The binder covered a largely hydrophobic patch on a bacterial CYTH domain-containing protein, spanning several strands and a neighbouring helix, with charged residues around the rim. The structures were all predicted, and every verdict on binding came from scoring their interfaces, with nothing measured.

Target sequence: MKWEIEKKFLVKGDSYKRAPFQHVTQGYLSEDKNRTIRIRIADNQGWLTIKGKSEGIKRIEFEYKIPGDDAMELLKLSLHQPIKKTRYLYEYKNHLFEVDEFHAANQGLVLCEIELKNESEQFDRPDFLGEEVSHDPRYYNLSLSITPFSTWKS

Starting minibinder, 66 residues: QNRANLTPEEADNEFALYLYEEIIRAFVRRGGVEAARRIVRRIMVGAVGPELAEESYDELLERARQ

The two are predicted to dock like this:
Amino acid sequence: MKWEIEKKFLVKGDSYKRAPFQHVTQGYLSEDKNRTIRIRIADNQGWLTIKGKSEGIKRIEFEYKIPGDDAMELLKLSLHQPIKKTRYLYEYKNHLFEVDEFHAANQGLVLCEIELKNESEQFDRPDFLGEEVSHDPRYYNLSLSITPFSTWKS
Amino acid sequence: QNRANLTPEEADNEFALYLYEEIIRAFVRRGGVEAARRIVRRIMVGAVGPELAEESYDELLERARQ
């Protein structure tokens, strides 16, 4: 068990694209925001994650490494269409910025996440960071699986 | 929910078993009972050993079907 503490930002420009990246597919086996069950494949590695209720920008989580084949089978049981995104792993002044370029039903959305050791941790901002959206639930990945970005505007 | 007297390890195990039940329930609701048995039991064997996993899985499956 650990606490996940993260901030989430809109992204501007494309300077993050020089970083290494991975292909991510993730789906959800529950819609309960207090008990989120997530399956993720990042390249060929599977993960099973359970997240508790958010308290500000932090959440309790349990995460289990699982074989990729098991993750692929579990993803077929997703409640909604799985999210597909390319995650760029941009290192900047001792912090890792995870920039997610969404595809399919969320095409056009780009978000950056940074995991922090505590709520008051300071970090330098790379030039691609835009407005913070950490407290806007529409940008949660679970919410995007239910109400994709493509449906926010006609 | 009253876990005040549990050690940290026992509390983590109890929470994990609850979450395994939720995962099994998701499989059952979507017709994946055989996949649940193969995948969830494998995860549980790694966490609590083969004997407890076997006993616990059947209990969790029974609860998940209710």
């Amino acid at each position: 068990m650990k606490w996940e503490i993260e901030k989430k930002f809109l992204v501007k420009g494309d300077s993050y694209k020089r970083a290494p990246f991975q292909h991510v597919t993730q789906g959800y086996l529950s819609e309960d925001k207090n008990r989120t069950i997530r399956i993720r494949i990042a390249d060929n590695q599977g993960w099973l994650t359970i997240k508790g209720k958010s308290e500000g920008i932090k959440r309790i989580e349990f995460e289990y490494k699982i074989p990729g084949d098991d993750a692929m089978e579990l993803l077929k049981l997703s409640l909604h269409q799985p999210i597909k995104k390319t995650r760029y792993l941009y290192e900047y002044k001792n912090h890792l910025f995870e920039v997610d370029e969404f595809h399919a039903a969320n095409q056009g959305l780009v978000l950056c996440e940074i995991e922090l050791k505590n709520e008051s941790e300071q970090f330098d901002r790379p030039d691609f960071l835009g407005e913070e959206v950490s407290h806007d639930p529409r940008y949660y990945n679970l919410s995007l699986s239910i109400t994709p970005f493509s449906t926010w505007k006609s | 929910q009253n876990r005040a007297n549990l050690t940290p390890e026992e509390a983590d195990n109890e929470f994990a078993l609850y979450l395994y039940e939720e995962i099994i329930r998701a499989f059952v609701r979507r017709g994946g009972v055989e996949a649940a048995r193969r995948i969830v039991r494998r995860i549980m064997v790694g966490a609590v050993g083969p004997e407890l996993a076997e006993e616990s899985y059947d209990e969790l499956l029974e609860r998940a079907r209710q």

Two binder helices made the contacts. Helix 1 laid F15, L19 and I23 across the target's strands and reached its helix with F27 and R30. Helix 2 added I39 and I43, while its R38 and R42 formed salt bridges to acidic residues of the target helix. Each mutant was compared with the baseline, the best design up to that point.

## Mutant 1: L19A

With L19A, in helix 1, the modelled interface improved. The leucine had rested against target I50, whereas the alanine touched both I50 and I37. Since the smaller side chain gained a neighbour, trimming it probably let the helix settle closer to the strands. This mutant became the baseline.

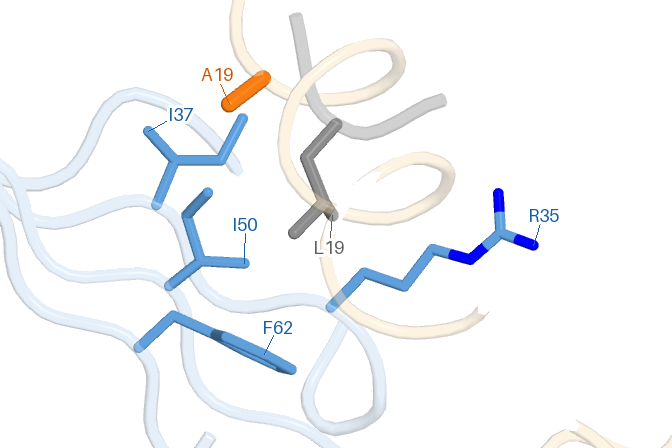
L19A beside target R35, I37, I50 and F62, with the old side chain gray, the new one orange and target residues blue. Here and below, any dashes link polar atoms that lie close in one sampled model; some don't hold up in repeat predictions, and the text doesn't count them.

## Mutant 2: A16K and Y18G

Together, A16K and Y18G were predicted to boost binding greatly. A16 had only grazed target I50 and Y64, while the longer lysine lay against F62. Y18 had covered target R35 and I37, and glycine left that space almost empty. Elsewhere on helix 1, E22 gained a salt bridge to target R35, and F15 gained contacts with R35 and K51. The tyrosine may have obstructed those interactions, though neither substitution was tested alone. Both were carried forward.

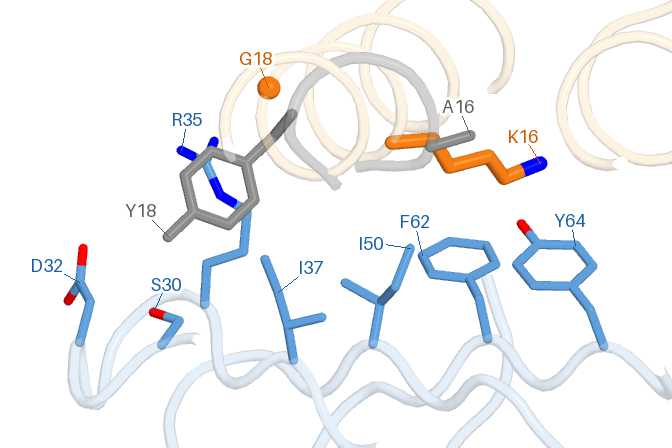
A16K and Y18G, with target R35, I37, I50, F62 and Y64.

## Mutant 3: F15N, Y20I and R42Y

Computed binding went down steeply with F15N, Y20I and R42Y, and the baseline stood. There, F15 nestled among target R35, I50, K51, G52 and F62, Y20 touched I50 and hydrogen-bonded to Y64, and R42 paired with D70. The mutant could not be placed reliably on the target, so its contacts were unknown. Replacing the well-surrounded phenyl ring with a small polar amide was a plausible cause, but the other substitutions may have contributed.

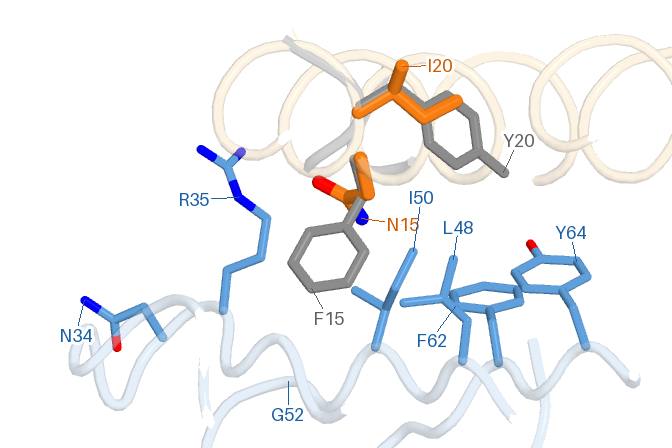
F15N and Y20I laid onto the baseline's pose, near target R35, L48, I50, F62 and Y64.

## Mutant 4: E22K and I43L

The pair E22K and I43L left predicted binding about the same. Reversing the charge at binder position 22 exchanged the salt bridge to target R35 for one to D32 and a hydrogen bond to S30, with I37 still in contact. On helix 2, L43 kept target I66 but lost L48, which binder I23 also released. Gains and losses may have cancelled, and neither substitution was kept.

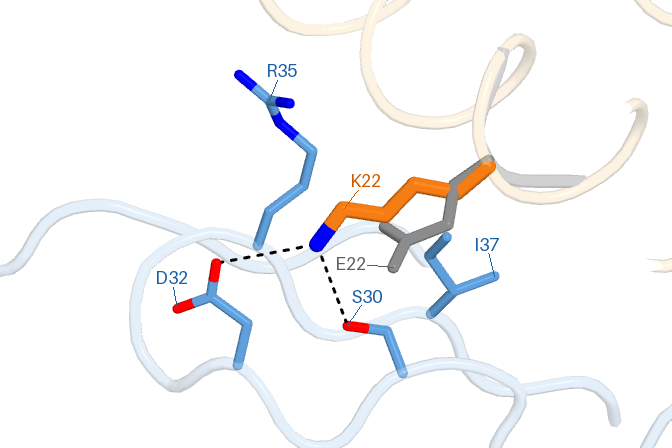
E22K among target S30, D32, R35 and I37.

## Mutant 5: D12A, Y20F and G46Q

The mutant carrying D12A, Y20F and G46Q was predicted to bind better. A12 retained the aspartate's contact with target F62 but not with M1. F20, lacking a hydroxyl, gave up the hydrogen bond to target Y64 and only brushed L48 and I50. On helix 2, where glycine had made no consistent contact, Q46 lay against target Y64 and hydrogen-bonded to the K65 backbone, and binder I43 also reached Y64. That added grip was an appealing explanation, although the substitutions were not separated. All three entered the baseline.

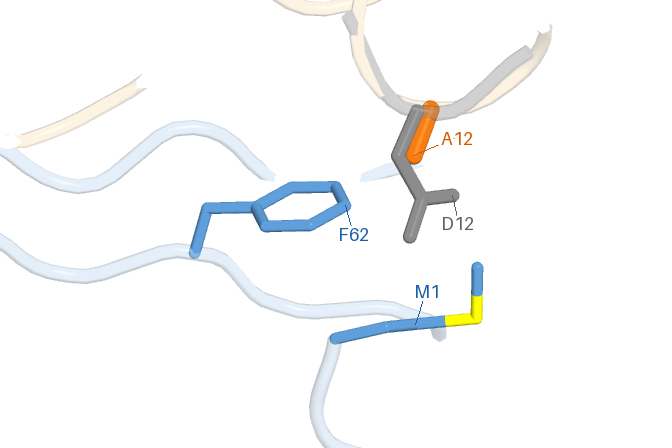
D12A next to target M1 and F62.

## Mutant 6: G18E

G18E made no appreciable difference to computed binding. Glycine had scarcely met target R35, whereas glutamate leaned on it and formed a salt bridge. Binder R38 also paired with target D70. Charge pairs at a rim often barely repay the cost of shedding water, which may have applied here. The baseline kept glycine.

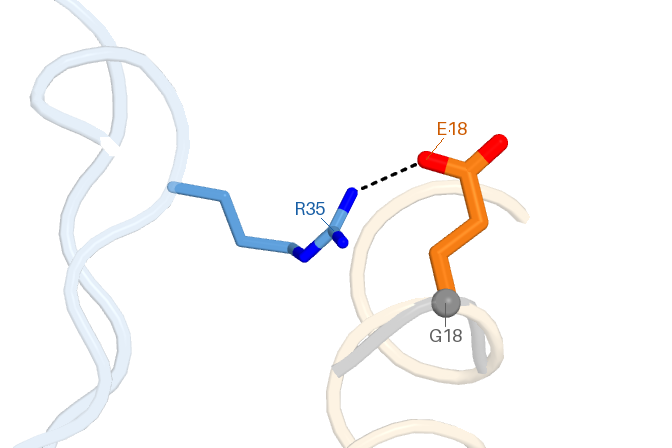
G18E alongside target R35.

## Mutant 7: F15W

By the model, the F15W mutant was about as likely to bind as the baseline, and it was not adopted. Tryptophan sat among the same target residues as phenylalanine, R35, I50, K51, G52 and F62, and added a backbone hydrogen bond to R35. The site apparently had room for a larger aromatic ring without rewarding it.

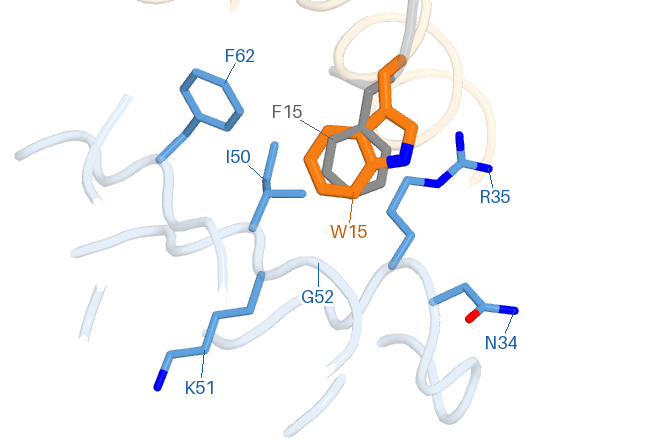
F15W with target N34, R35, I50, K51, G52 and F62.

## Mutant 8: K16Q

Computed binding held steady with K16Q. Glutamine preserved the contact with target F62 and added a hydrogen bond to Y64, while binder F20 settled against target I50. The positive charge at position 16 therefore seemed dispensable, perhaps because either side chain could offer methylene groups to the aromatic ring. Lysine stayed.

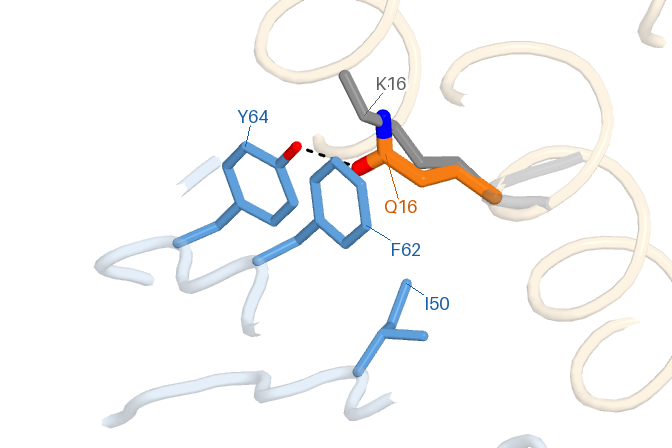
K16Q near target I50, F62 and Y64.

## Mutant 9: G18A

The modelled interface was no better or worse for G18A. The new methyl group reached target R35, which glycine had hardly touched. Alanine generally suits a helix better than glycine does, but neither that tendency nor the contact showed up as an advantage, and the baseline was unchanged.

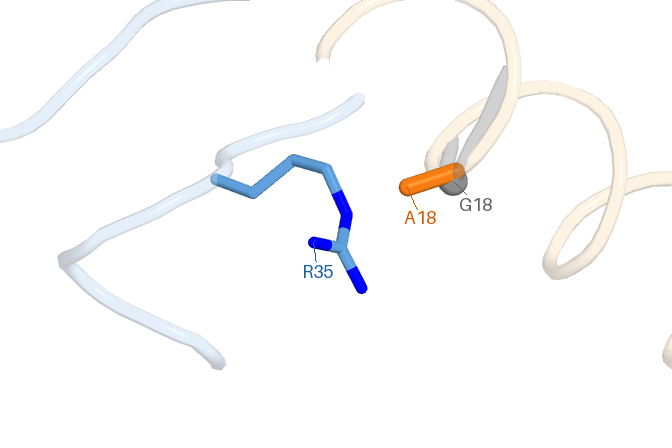
G18A beside target R35.

## Mutant 10: K16M and I39H

With K16M and I39H, the modelled interface deteriorated. Methionine extended the contact at position 16 from target F62 to I50 and Y64. On helix 2, I39 had fitted against target D70, E73 and L74; histidine hydrogen-bonded to D70 and still touched E73, but lost L74. Binder I23 and I43 both came away from target L48. A polar ring may have disturbed this hydrophobic seam, though the methionine could not be cleared of blame. Both were dropped.

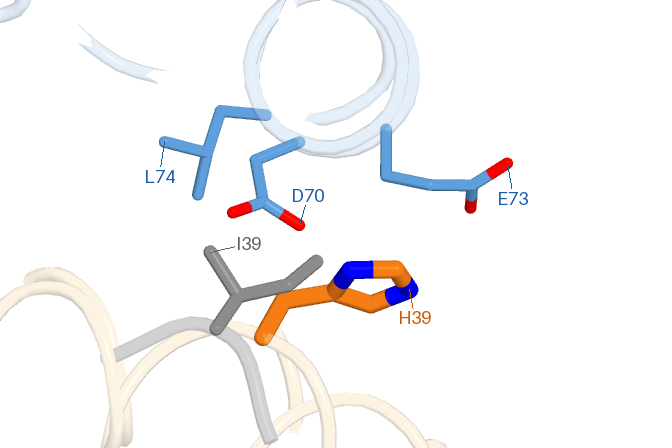
I39H with target D70, E73 and L74.

## Mutant 11: R30K

R30K was predicted to leave binding essentially unchanged. Like arginine, lysine hydrogen-bonded to the backbone of target K76 and rested on L77. A long aliphatic stem ending in a hydrogen-bond donor seemed sufficient at this end of helix 1. Arginine remained in the baseline.

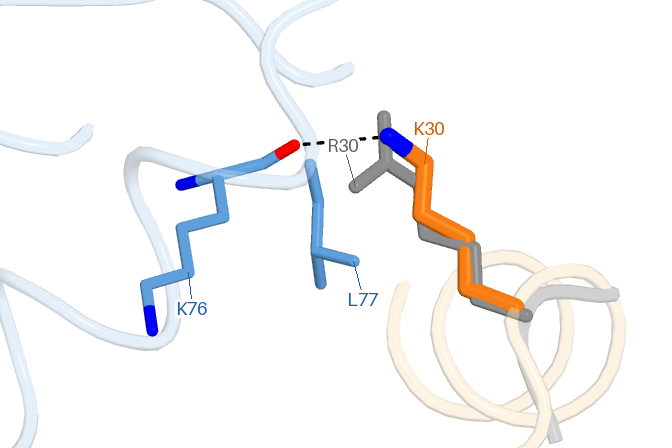
R30K next to target K76 and L77.

## Mutant 12: E22H

Computed binding barely moved with E22H, which was not retained. Histidine gave up the salt bridge to target R35, but stayed on I37, touched S30 and hydrogen-bonded to the L29 backbone. As with lysine at this position, the nearby target loop appeared to supply alternative polar partners.

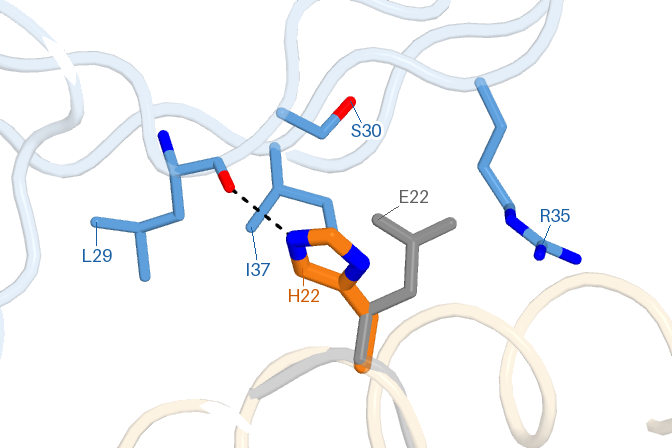
E22H among target L29, S30, R35 and I37.

## Mutant 13: K16F, G18E and Q46M

Combining K16F, G18E and Q46M was predicted to diminish binding. F16 touched target I50 as well as F62, but binder A12 and F15 both lost F62. E18 formed a salt bridge with target R35, and M46 stayed on Y64, trading the hydrogen bond to K65 for a backbone one to Y64. Because G18E alone had been neutral, suspicion fell on crowding by the rigid ring at 16, the lost K65 bond, or the combination. None was carried forward.

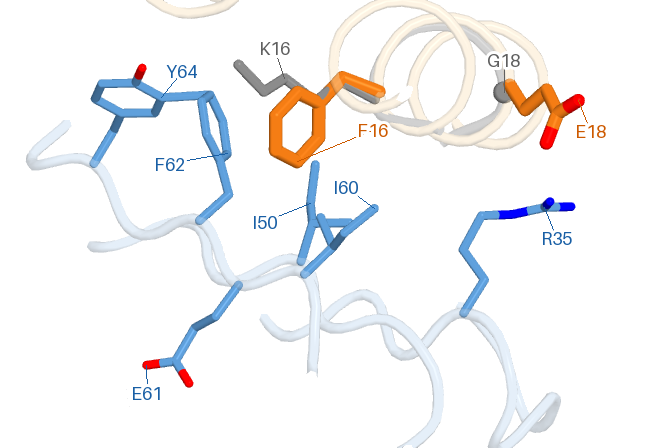
K16F and G18E, with target R35, I50, F62 and Y64.

## Mutant 14: F15W and K16L

The F15W and K16L mutant was expected to bind much like the baseline, which stayed in place. Tryptophan again kept the phenylalanine's neighbours and added a backbone hydrogen bond to target R35. Leucine reached target I50 in addition to F62 and, unlike F16 in the previous mutant, coexisted with the contact between binder position 15 and F62. The extra hydrophobic surface brought no evident gain.

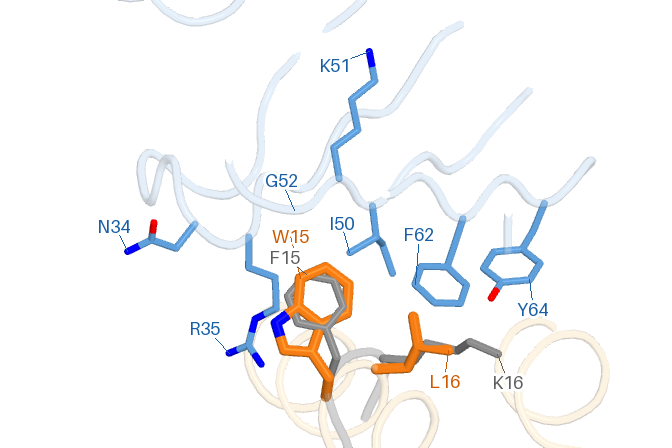
F15W and K16L near target R35, I50, K51, G52, F62 and Y64.

## Mutant 15: R42Y

On its own, R42Y had little effect on computed binding and was not kept. The salt bridge from helix 2 to target D70 disappeared, and tyrosine merely skimmed P67. That bridge thus looked expendable, which pointed to F15N or Y20I for the steep decline of mutant 3, although the baseline had changed in between.

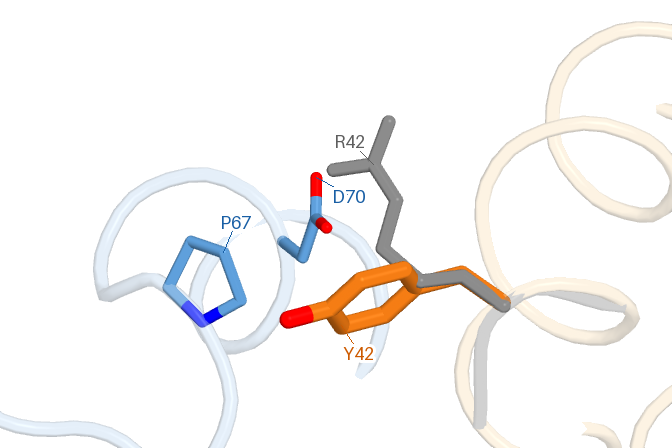
R42Y beside target P67 and D70.

## Mutant 16: Q1M

Predicted binding stayed level with Q1M, and glutamine was retained. Neither residue at the binder's N-terminus made lasting contact with the target. The bridge between binder R38 and target D70 nevertheless appeared, as it had in several other mutants, suggesting that it came and went between models with little regard to the substitution.

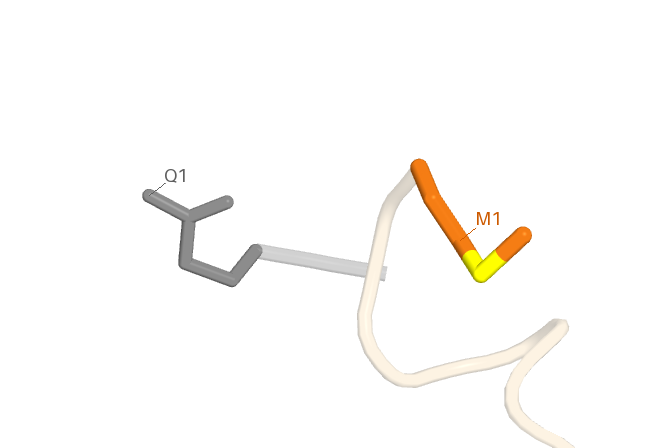
Q1M with the old binder laid onto the new pose and no target residue near enough to draw.

## Mutant 17: E22R and Q46K

E22R with Q46K neither raised nor lowered computed binding appreciably. Arginine lost the salt bridge to target R35, but kept I37 and hydrogen-bonded to the L29 backbone. K46 preserved the bond to the target K65 backbone while losing the packing against Y64. Both positions seemed able to accept another long polar side chain, and the baseline stood.

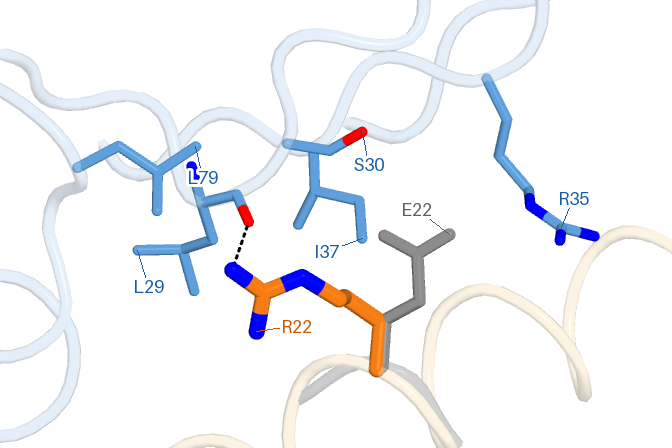
E22R with target L29, S30, R35, I37 and L79.

## Mutant 18: G18I

With G18I, the modelled interface was about as good as before, and the substitution was set aside. Isoleucine lay against target R35, where glycine had made only glancing contact. Since glutamate and alanine had also been tolerated, any benefit from Y18G probably lay in removing the large ring more than in glycine itself.

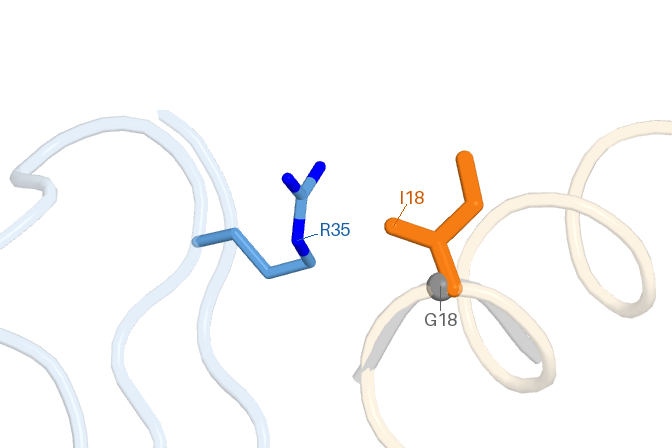
G18I alongside target R35.

## Mutant 19: F15Q and A26Y

F15Q and A26Y made the design less likely to bind, by the model, and neither was kept. In place of the phenylalanine's extensive packing, glutamine only brushed target R35, G52, I60 and F62. Y26 kept the alanine's contact with target L77 and also reached L29, hydrogen-bonding to its backbone. The lost ring at 15 was the likelier cause, in keeping with mutant 3, though a cost from the bulk at 26 was not excluded.

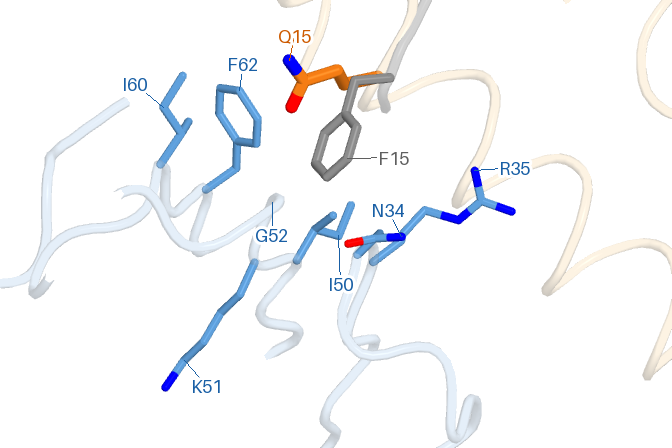
F15Q among target R35, I50, K51, G52, I60 and F62.

## The best design and what the target wanted

Mutant 5 was the best overall. It carried D12A, A16K, Y18G, L19A, Y20F and G46Q, and was predicted to bind far better than the start, with a confidently modelled interface.

Final sequence: QNRANLTPEEAANEFKLGAFEEIIRAFVRRGGVEAARRIVRRIMVQAVGPELAEESYDELLERARQ

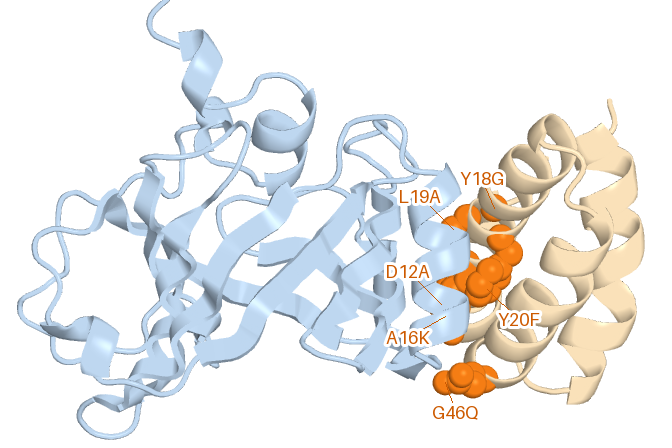
The final complex, with the target pale blue, the binder pale orange and side chains that differ from the start as orange spheres.

On binder helix 1, the predictions favored an aromatic residue at 15, phenylalanine or tryptophan, among target R35, I50, K51, G52 and F62, and a small alanine at 19 facing I37 and I50. Binder I23, A26 and F27 continued the hydrophobic stripe toward target L74 and L77, although I23 and F27 were never varied. On helix 2, the favored designs had aliphatic residues at 39 and 43, and a long polar side chain at 46 that reached the target K65 backbone.

The binder's rim was more forgiving. Position 16 accepted lysine, glutamine or leucine against target F62; 18 took glycine, alanine, glutamate or isoleucine; 22 took polar residues of either charge that still touched target I37; and 30 took arginine or lysine. Extra salt bridges brought no predicted gain. The choices to avoid, inferred mostly from combined substitutions, were a polar amide at 15, leucine's bulk at 19, and possibly aromatic rings at 16 or 18, histidine at 39 and methionine at 46.